# An antibody Fv against a clostridial DinB family protein

The starting design is an antibody Fv set against a DinB family protein from an unclassified Clostridium, possibly a single domain of it. All structures and changes in binding described here are predictions, and none has been measured.

Target: MNDKSDLNLIQSIKSTLDFQFKICMQILEMHLDKLEDEEYLWKPTSKGLHIVNKNNKWSVDWPETEEYTIGPPNIAWITWHIRFWWSMVLNNSFGAGTLTREDVKGLGSSKDTIENIKYLSDKWIEKINSLSDDDLISSKLTKWPFEDRPFHELVAWLNLELMKNASEIGYCRFLYGVKDKINYI

Starting design: VH: QVQLQESGPGLVKPSETLSLTCTVSGGSISNSRYAWGWIRQPPGKGLEWIGSILVGISTSYNPSLKSRVTISVDTSKNQFSLKMNSMTAADTAVYYCARSGRLISRFFGDLQNLYFAYWGQGTLVTVSS VL: QSALTQPPSVSGAPGQRVAISCTGSSASIGPDNSVHWYQQLPRTAPKLLIYGNSKRPSGVPDRFSGSQSGTSASLVITGLQPEDEADYFCQSFDRIVRNRVFGTGTKVTVL

Co-folded model of the target and the binder:
């Protein structure tokens, strides 16, 4: 069907995406190491995107705008965003496509969050490893957040989102480490 | 304030290709916070989405029209265009170009909930022999 | 493809309240399917009236309001004015057919 050089190219793309994912996961795991609930829930500023307890439920802030006045997210929100992206792509590309953002619950515990991230990353790897070359080249599985691109480009986009969020967690952890020095000393 | 103006032929023969251009002023079509769309309205009837583009990121089409529709951009002229092959009498309509509301780029999920905040005045395209 | 169903027409006297329904399916109206509304005056382009179920763009009077519940949405006009006589369309995204769908349209007549 495809000539040998075409098969080599798509396999090289798949191998590169797998390498990127593994590096992103190593960086994420490094920044999640020994993350306790106090730091996980710590707010870098009072105004920002957070996960907050309301009536024994953990609600997740949703940005009404992308202006910088909305403020920075905390680690709890950033990890929810990772879970949201993976859950939505998995559900839209491989499931019923009926999952809503409210179905991706906020978690008040860093331990529960880390366990869920491991579960979702394992599910993601399983689905990616099951794909044929034709699945990766076509746009048939590309359903959320955008359309009309080869599925391997959506996979690349998820790696970029994962790296972005891992870096944000790391930055928050550096801020937490010097939180008593941030104000006017 | 953004302004959109459709241009192209008002009359197309059956089986021929429609080509329309939307010229945008008061903003760049390359601004990643906005998507650009084509919508049509047959005389006396409702609205039908044809397709939308977020330049450099995503193009999407009405599934019933996808096989014969192409949206393209010319960033140097700040224009986006519609081509529709194999025109029939059923394609007679007013054709609008439009710009979306401001997208929240952090989530891109807003592309599914796309709405059109600014519209051109529309151009009537009649398909007849 | 599926469409969003609206009543063909509604009417009211000046100052009265009218409501326009927009009925879809679980694929087209629900928690993640925002409903938008457009006003179309005779021989003009549509104008955005409501977005994201209930938000008004700048310049739209607060007598226009929108809501969503279940698989339905509603546009309410209070204090009906003669200039509100127009066609009104809802719009959403159908997640199963993957199309942006408009409602069948409602003509509002001011008596």
């Amino acid at each position: 069907m495809n000539d040998k050089s075409d098969l080599n190219l798509i396999q090289s793309i798949k191998s590169t995406l797998d390498f990127q994912f593994k590096i992103c996961m190593q960086i994420l795991e490094m920044h999640l190491d020994k993350l306790e609930d106090e730091e996980y829930l710590w707010k870098p500023t009072s105004k920002g995107l957070h996960i907050v307890n309301k009536n024994n439920k953990w609600s997740v802030d949703w940005p009404e705008t992308e202006e910088y006045t909305i403020g920075p997210p905390n680690i709890a929100w950033i990890t929810w965003h990772i879970r949201f992206w993976w859950s939505m792509v998995l559900n839209n590309s491989f499931g019923a496509g009926t999952l809503t953002r409210e179905d991706v619950k906020g978690l008040g515990s860093s331990k529960d969050t880390i366990e869920n991230i491991k579960y979702l990353s394992d599910k993601w790897i399983e689905k990616i490893n099951s794909l044929s070359d034709d699945d990766l080249i076509s746009s048939k599985l590309t359903k959320w957040p955008f359309e009309d691109r080869p599925f391997h480009e959506l996979v690349a986009w998820l790696n970029l989102e994962l790296m972005k969020n891992a870096s944000e967690i790391g930055y928050c952890r550096f801020l937490y480490g010097v939180k008593d020095k941030i104000n006017y000393i | 304030q953004v302004q959109l103006q459709e241009s192209g032929p008002g009359l197309v023969k059956p089986s021929e290709t429609l080509s329309l251009t939307c010229t945008v002023s008061g903003g760049s079509i390359s601004n990643s916070r906005y998507a650009w769309g084509w919508i049509r309205q047959p005389p006396g009837k409702g609205l039908e989405w044809i397709g939308s583009i977020l330049v450099g990121i995503s193009t999407s089409y009405n599934p019933s029209l996808k096989s014969r529709v192409t949206i393209s951009v010319d960033t140097s002229k700040n224009q986006f265009s519609l081509k529709m092959n194999s025109m029939t009498a059923a394609d007679t309509a007013v054709y609008y170009c439009a710009r979306s509301g401001r997208l929240i780029s952090r989530f891109f999920g807003d592309l599914q909930n796309l709405y059109f905040a600014y519209w051109g005045q529309g151009t009537l395209v009649t398909v007849s022999s | 493809q599926s469409a969003l169903t609206q009543p063909p027409s509604v009417s009211g006297a000046p100052g009265q309240r009218v409501a326009i329904s927009c009925t879809g399916s679980s694929a087209s109206i629900g928690p993640d399917n925002s409903v938008h509304w457009y006003q179309q005056l005779p021989r003009t382009a549509p104008k955005l009236l409501i977005y994201g179920n209930s938000k008004r763009p700048s310049g739209v009077p607060d007598r226009f309001s929108g809501s969503q519940s279940g698989t339905s949405a509603s546009l309410v006009i209070t204090g009906l004015q003669p200039e509100d006589e127009a066609d009104y369309f809802c719009q959403s995204f159908d997640r199963i057919v993957r199309n942006r769908v408009f409602g069948t349209g409602t003509k509002v007549t001011v008596l």

Residues are numbered sequentially along each chain. Heavy CDR-H3 rests Phe107 against target Trp62 and His81, and Phe108 against Pro145 and Trp157. Heavy Arg33 and Ser105 hold target Glu66, CDR-H2 meets the loop from Phe146 to Arg149, and light Asp32 lies against target Thr100 and Arg101. Each variant is compared with the template, the best design so far.

## 1. Heavy L103V and I104S

In CDR-H3, Leu103 grazes target Glu66 and Ile104 brushes the loop from Pro63 to Glu66. Shrinking both is predicted to be harmless but no improvement, so the template stands. Ser104 hydrogen-bonds to Glu66, while Val103 makes no lasting contact. Light Arg98 loses its salt bridge to target Glu147, so gains and losses may cancel.

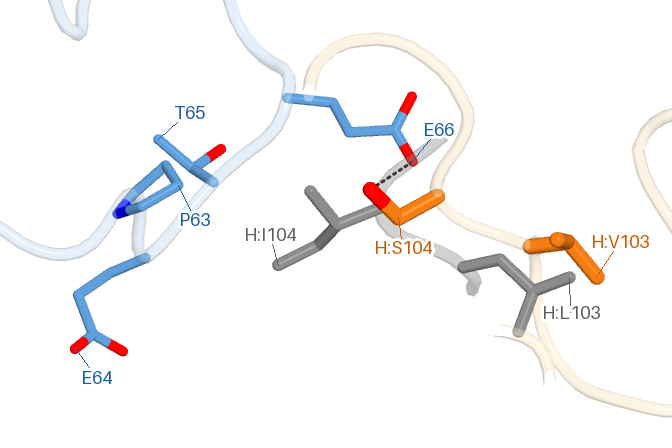
Heavy L103V and I104S beside target Pro63 to Glu66, with old side chains gray, new ones orange and target residues blue. Here and below, any dashes link polar atoms that lie close in one sampled model; a bond that most other predictions lack is treated as absent in the text.

## 2. Light F93Y and R95L

Both positions lie in CDR-L3, where Phe93 has no stable contact and Arg95 skims target Gly97 to Leu99. The pair is predicted to be harmful and is dropped. No reliable pose emerges, and such sparse original contacts do not explain the loss.

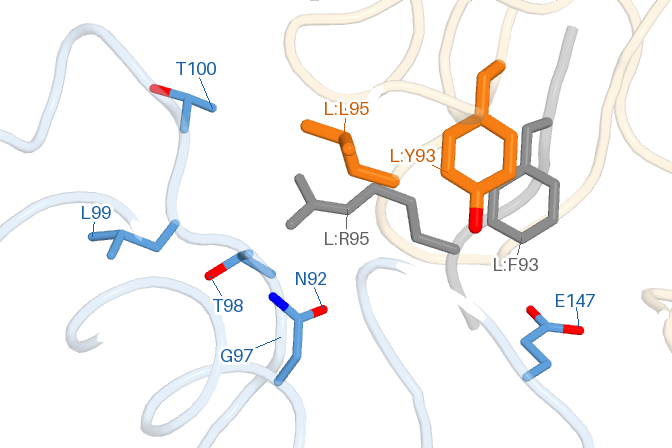
Light F93Y and R95L near target Asn92, Gly97 to Thr100 and Glu147.

## 3. Heavy R33H and I57E

Arg33 in CDR-H1 forms a salt bridge with target Glu66, and the backbone of Ile57 in CDR-H2 bonds to target Arg149. Replacing them is predicted to be harmful, and the template stays. The variant cannot be placed with confidence. Shorter, mostly neutral histidine probably cannot sustain the salt bridge, though Glu57 may share the blame.

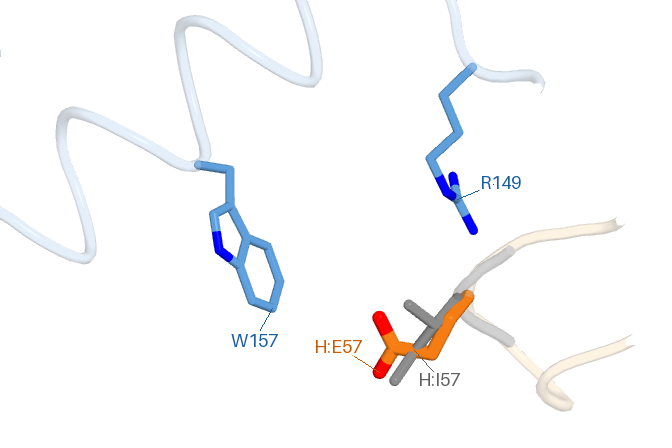
Heavy I57E, laid onto the earlier design's pose, with target Arg149 and Trp157.

## 4. Heavy S105R and light D32L

Heavy Ser105 bonds to target Glu66 through both side chain and backbone. Light Asp32, in CDR-L1, lies against target Thr100 and bonds to the Arg101 backbone. These substitutions are predicted to be very harmful and are discarded. The pose becomes uncertain, plausibly because two small polar anchors disappear at once.

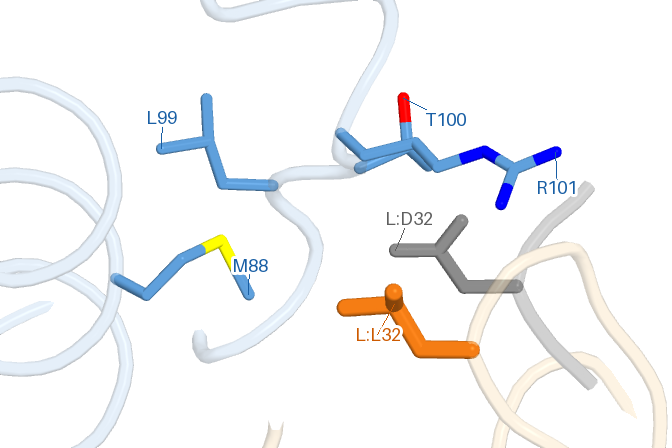
Light D32L with target Met88, Leu99, Thr100 and Arg101.

## 5. Heavy F108H and Q112R

Within CDR-H3, Phe108 packs against target Pro145 and Trp157, while Gln112 only grazes Trp144. The prediction for this pair is helpful, and it becomes the template. Arg112 lies against Trp144 and hydrogen-bonds to target Asn92, whereas His108 makes only glancing contacts. Arginine's reach and affinity for aromatic faces may account for the predicted gain, although neither substitution is tested alone.

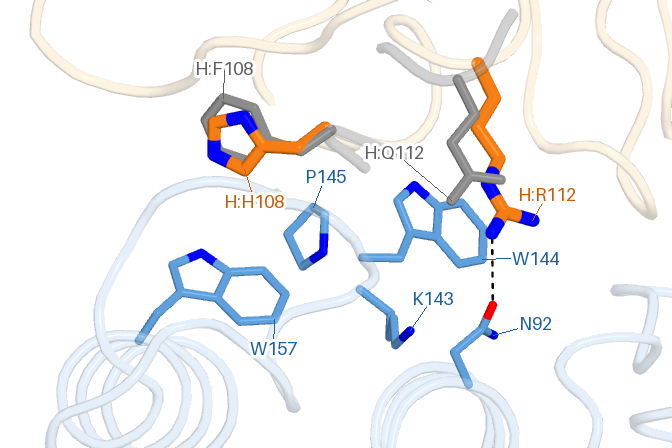
Heavy F108H and Q112R with target Asn92, Lys143 to Pro145 and Trp157.

## 6. Heavy L103E and R106M, light R95N

In this template, heavy Leu103 and Arg106 lack steady contacts, and light Arg95 bonds to the backbone of target Thr98. Together the substitutions are predicted to be harmful, so none is kept. Met106 settles among target aromatics including Trp62, Trp77 and Phe84, yet this does not rescue the variant. Asn95 loses the backbone bond, and Glu103, though it makes no steady contact, may be repelled by the acidic target loop nearby.

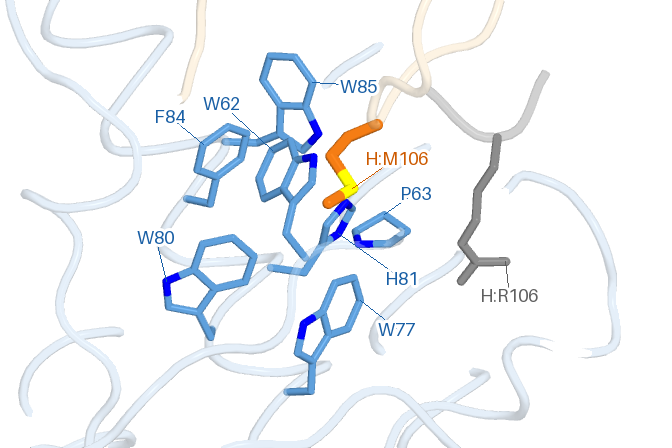
Heavy R106M, with the old binder laid onto the new pose, among target Trp62, Trp77, His81, Phe84 and Trp85.

## 7. Heavy R112V and light D32K

Heavy Arg112 engages target Asn92 and Trp144, and light Asp32 now forms a salt bridge with target Arg101. Changing both is predicted to be severely harmful, and the template is retained. No dependable pose is found. Lysine would put like charges together, and valine probably lacks the reach of arginine.

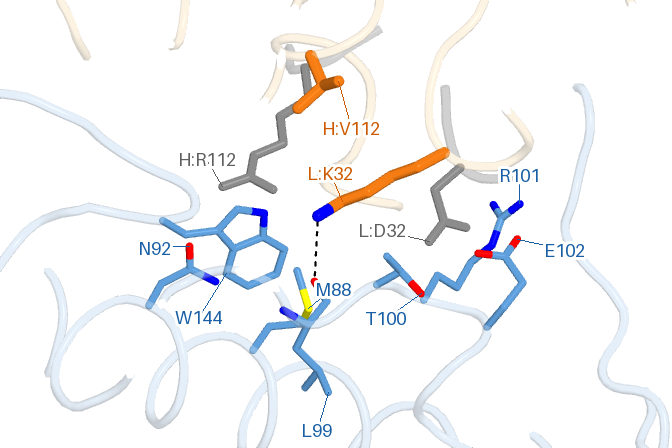
Light D32K and heavy R112V with target Asn92, Thr100, Arg101, Glu102 and Trp144.

## 8. Heavy S60F and R112N

Ser60 in CDR-H2 rests against target Glu147, while Arg112 spans Asn92 and Trp144. This variant is predicted to be harmful and is set aside. Phe60 still packs against Glu147, but Asn112 loses the hydrogen bond and scarcely reaches Trp144. As in variant 7, a shorter residue at 112 is a plausible cost.

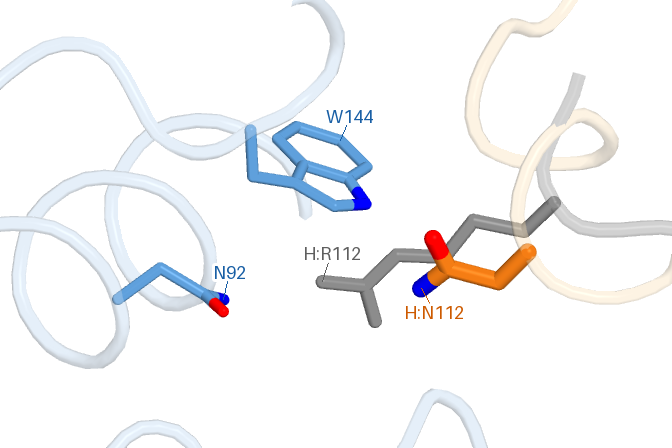
Heavy R112N with target Asn92 and Trp144.

## 9. Heavy I104S, H108F and N113R

Ile104 packs against target Thr65, His108 brushes Trp85 and Trp144, and Asn113 has no settled partner. The three are predicted to be helpful and enter the template. In a shifted pose, Ser104 and Ser105 both bond to target Glu66, Arg113 lies against Trp62, and the restored Phe108 touches only lightly. I104S brought no net gain in variant 1, so the benefit may depend on its companions.

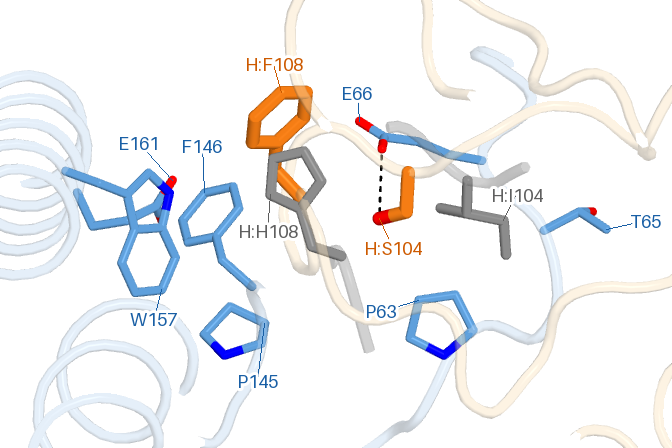
Heavy H108F and I104S with target Thr65, Glu66, Pro145, Phe146 and Trp157.

## 10. Heavy G101L and Y115V

At opposite ends of CDR-H3, Gly101 makes no steady contact and Tyr115 packs against target Thr65. This exchange of bulk is predicted to be helpful and is carried forward. Leu101 takes over the Thr65 contact, while Val115 just brushes Glu64. Heavy Arg102 gains backbone hydrogen bonds to Thr65 and Glu66, suggesting that the two loops now fit together more closely.

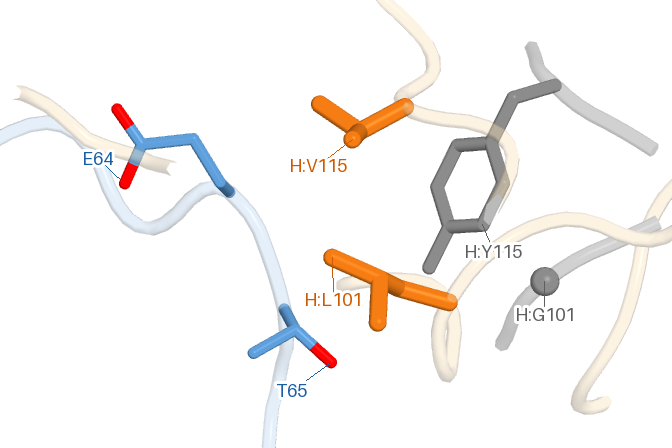
Heavy G101L and Y115V with target Glu64 and Thr65.

## 11. Heavy R106Q and F107G

Arg106 now packs against target Pro73, Trp77 and His81 and pairs with Glu168. Phe107 fills a largely aromatic pocket that includes Trp62, Trp77, Trp80 and Phe84. Replacing both is predicted to be harmless, with no gain, and the template is unchanged. Gln106 bonds to target His81, Lys164, Asn165 and Glu168, and the Gly107 backbone to Glu161. This polar network may offset the lost ring.

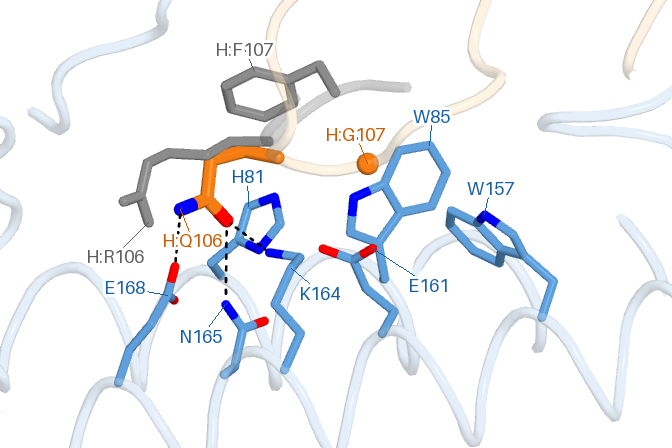
Heavy R106Q and F107G with target His81, Glu161, Lys164, Asn165 and Glu168.

## 12. Heavy S105L and F107W, light S34N

Heavy Ser105 bonds to target Glu66 and Lys164, Phe107 occupies the pocket, and light Ser34 bonds to target Glu64. Enlarging all three is predicted to be very harmful, so the template holds. The pose shifts, Leu105 and Asn34 lose those hydrogen bonds, and Trp107 no longer packs against Trp62, Trp80 or Phe84. Crowding and lost polar contacts are both likely contributors.

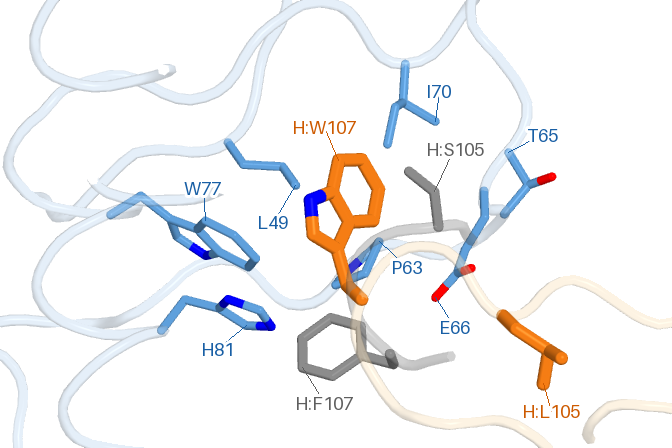
Heavy F107W and S105L with target Leu49, Pro63, Glu66, Trp77 and His81.

## 13. Heavy S58N and R106H

Ser58 in CDR-H2 lightly touches target Pro145 and Phe146, and Arg106 lies by Trp77 and His81, paired with Glu168. The substitutions are predicted to be helpful and give a new template. Asn58 packs against Phe146 and bonds to the backbone of Pro145 and Glu147, a natural role for an amide. His106 gives up the salt bridge but stays against Trp77, its backbone bonding to His81 and Trp85. Either change could supply the gain.

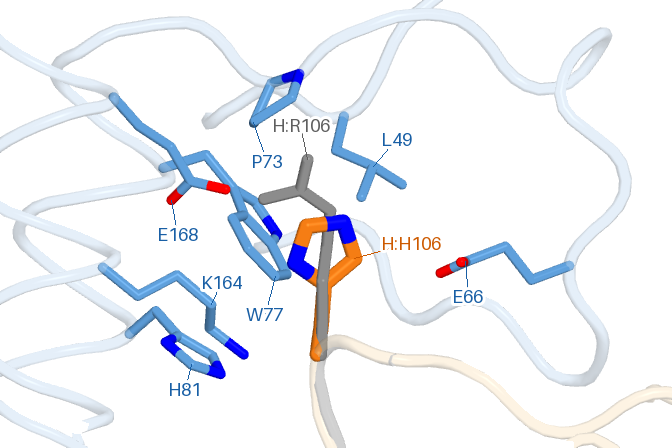
Heavy R106H with target Pro73, Trp77, His81, Lys164 and Glu168.

## 14. Heavy L101R and L103V

Leu101 packs against target Thr65, and Leu103 grazes Glu66. Here the prediction is harmful, and neither substitution is adopted. Arg101 of the heavy chain hardly touches Thr65, and heavy Arg33 loses its bonds to target Glu66 and Tyr68. Since Val103 touches much as leucine did and was tolerated in variant 1, the arginine is the likelier cause.

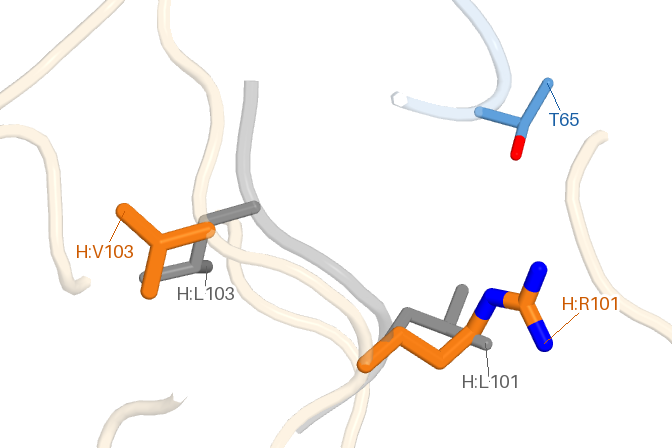
Heavy L101R and L103V with target Thr65.

## 15. Heavy F107P and G109D

Phe107 sits in the aromatic pocket, while Gly109 skims target Pro145 and Phe146. The pair is predicted to be highly harmful and is rejected. The pose shifts, Pro107 loses steady contact, and Asp109 moves against target Trp62, His81 and Trp85. Despite new hydrogen bonds there, a carboxylate probably suits the pocket poorly, and proline may distort the loop.

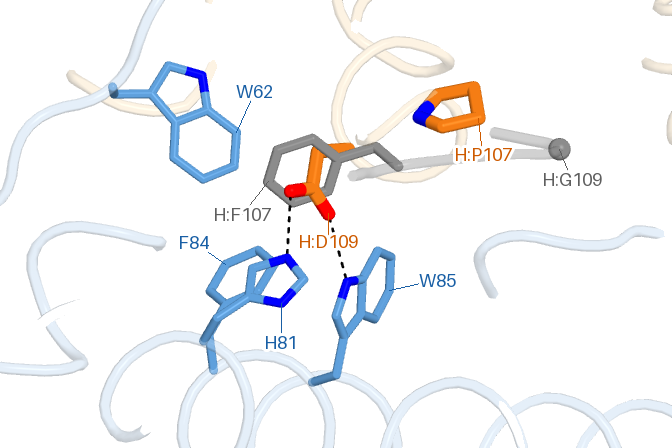
Heavy F107P and G109D, with the old binder laid onto the new pose, beside target Trp62, His81, Phe84 and Trp85.

## The resulting design

Variant 13 is the best overall, with a confidently modelled interface and predicted binding far better than at the start. It carries heavy S58N, G101L, I104S, R106H, Q112R, N113R and Y115V, and its light chain is unchanged.

Final design: VH: QVQLQESGPGLVKPSETLSLTCTVSGGSISNSRYAWGWIRQPPGKGLEWIGSILVGINTSYNPSLKSRVTISVDTSKNQFSLKMNSMTAADTAVYYCARSLRLSSHFFGDLRRLVFAYWGQGTLVTVSS VL: QSALTQPPSVSGAPGQRVAISCTGSSASIGPDNSVHWYQQLPRTAPKLLIYGNSKRPSGVPDRFSGSQSGTSASLVITGLQPEDEADYFCQSFDRIVRNRVFGTGTKVTVL

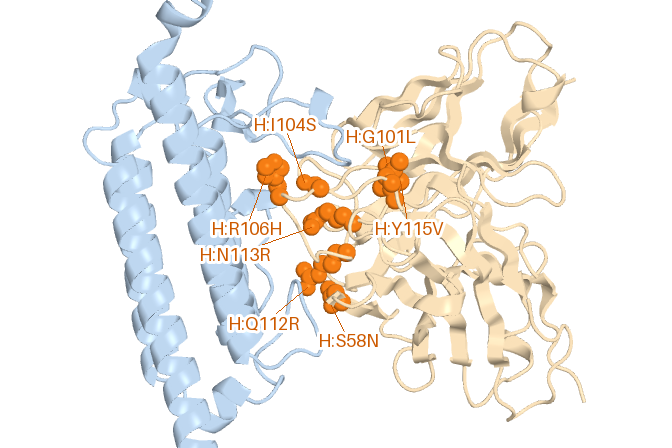
The final complex, with the target pale blue, the binder pale orange and side chains that differ from the start as orange spheres.

## What the target asks of a binder

Because substitutions came in groups, preferences at single positions are inferences. Along the acidic target loop from Glu64 to Glu67, the predictions favor arginine at heavy 33 and 102, serine at heavy 104 and 105 and light 34, and leucine at heavy 101 against Thr65.

The aromatic pocket suits phenylalanine at heavy 107 beside histidine at 106, although glycine is tolerated alongside a hydrogen-bonding Gln106. Target Trp144 favors a long arginine at heavy 112, the Pro145 to Glu147 backbone an asparagine at heavy 58, and target Arg101 an aspartate at light 32.

The predictions discourage bulk at heavy 105, loss of the acid at light 32, shortening heavy 112, arginine at heavy 101, and proline at heavy 107 combined with aspartate at 109. Extra hydrophobic packing does not by itself ensure a better design.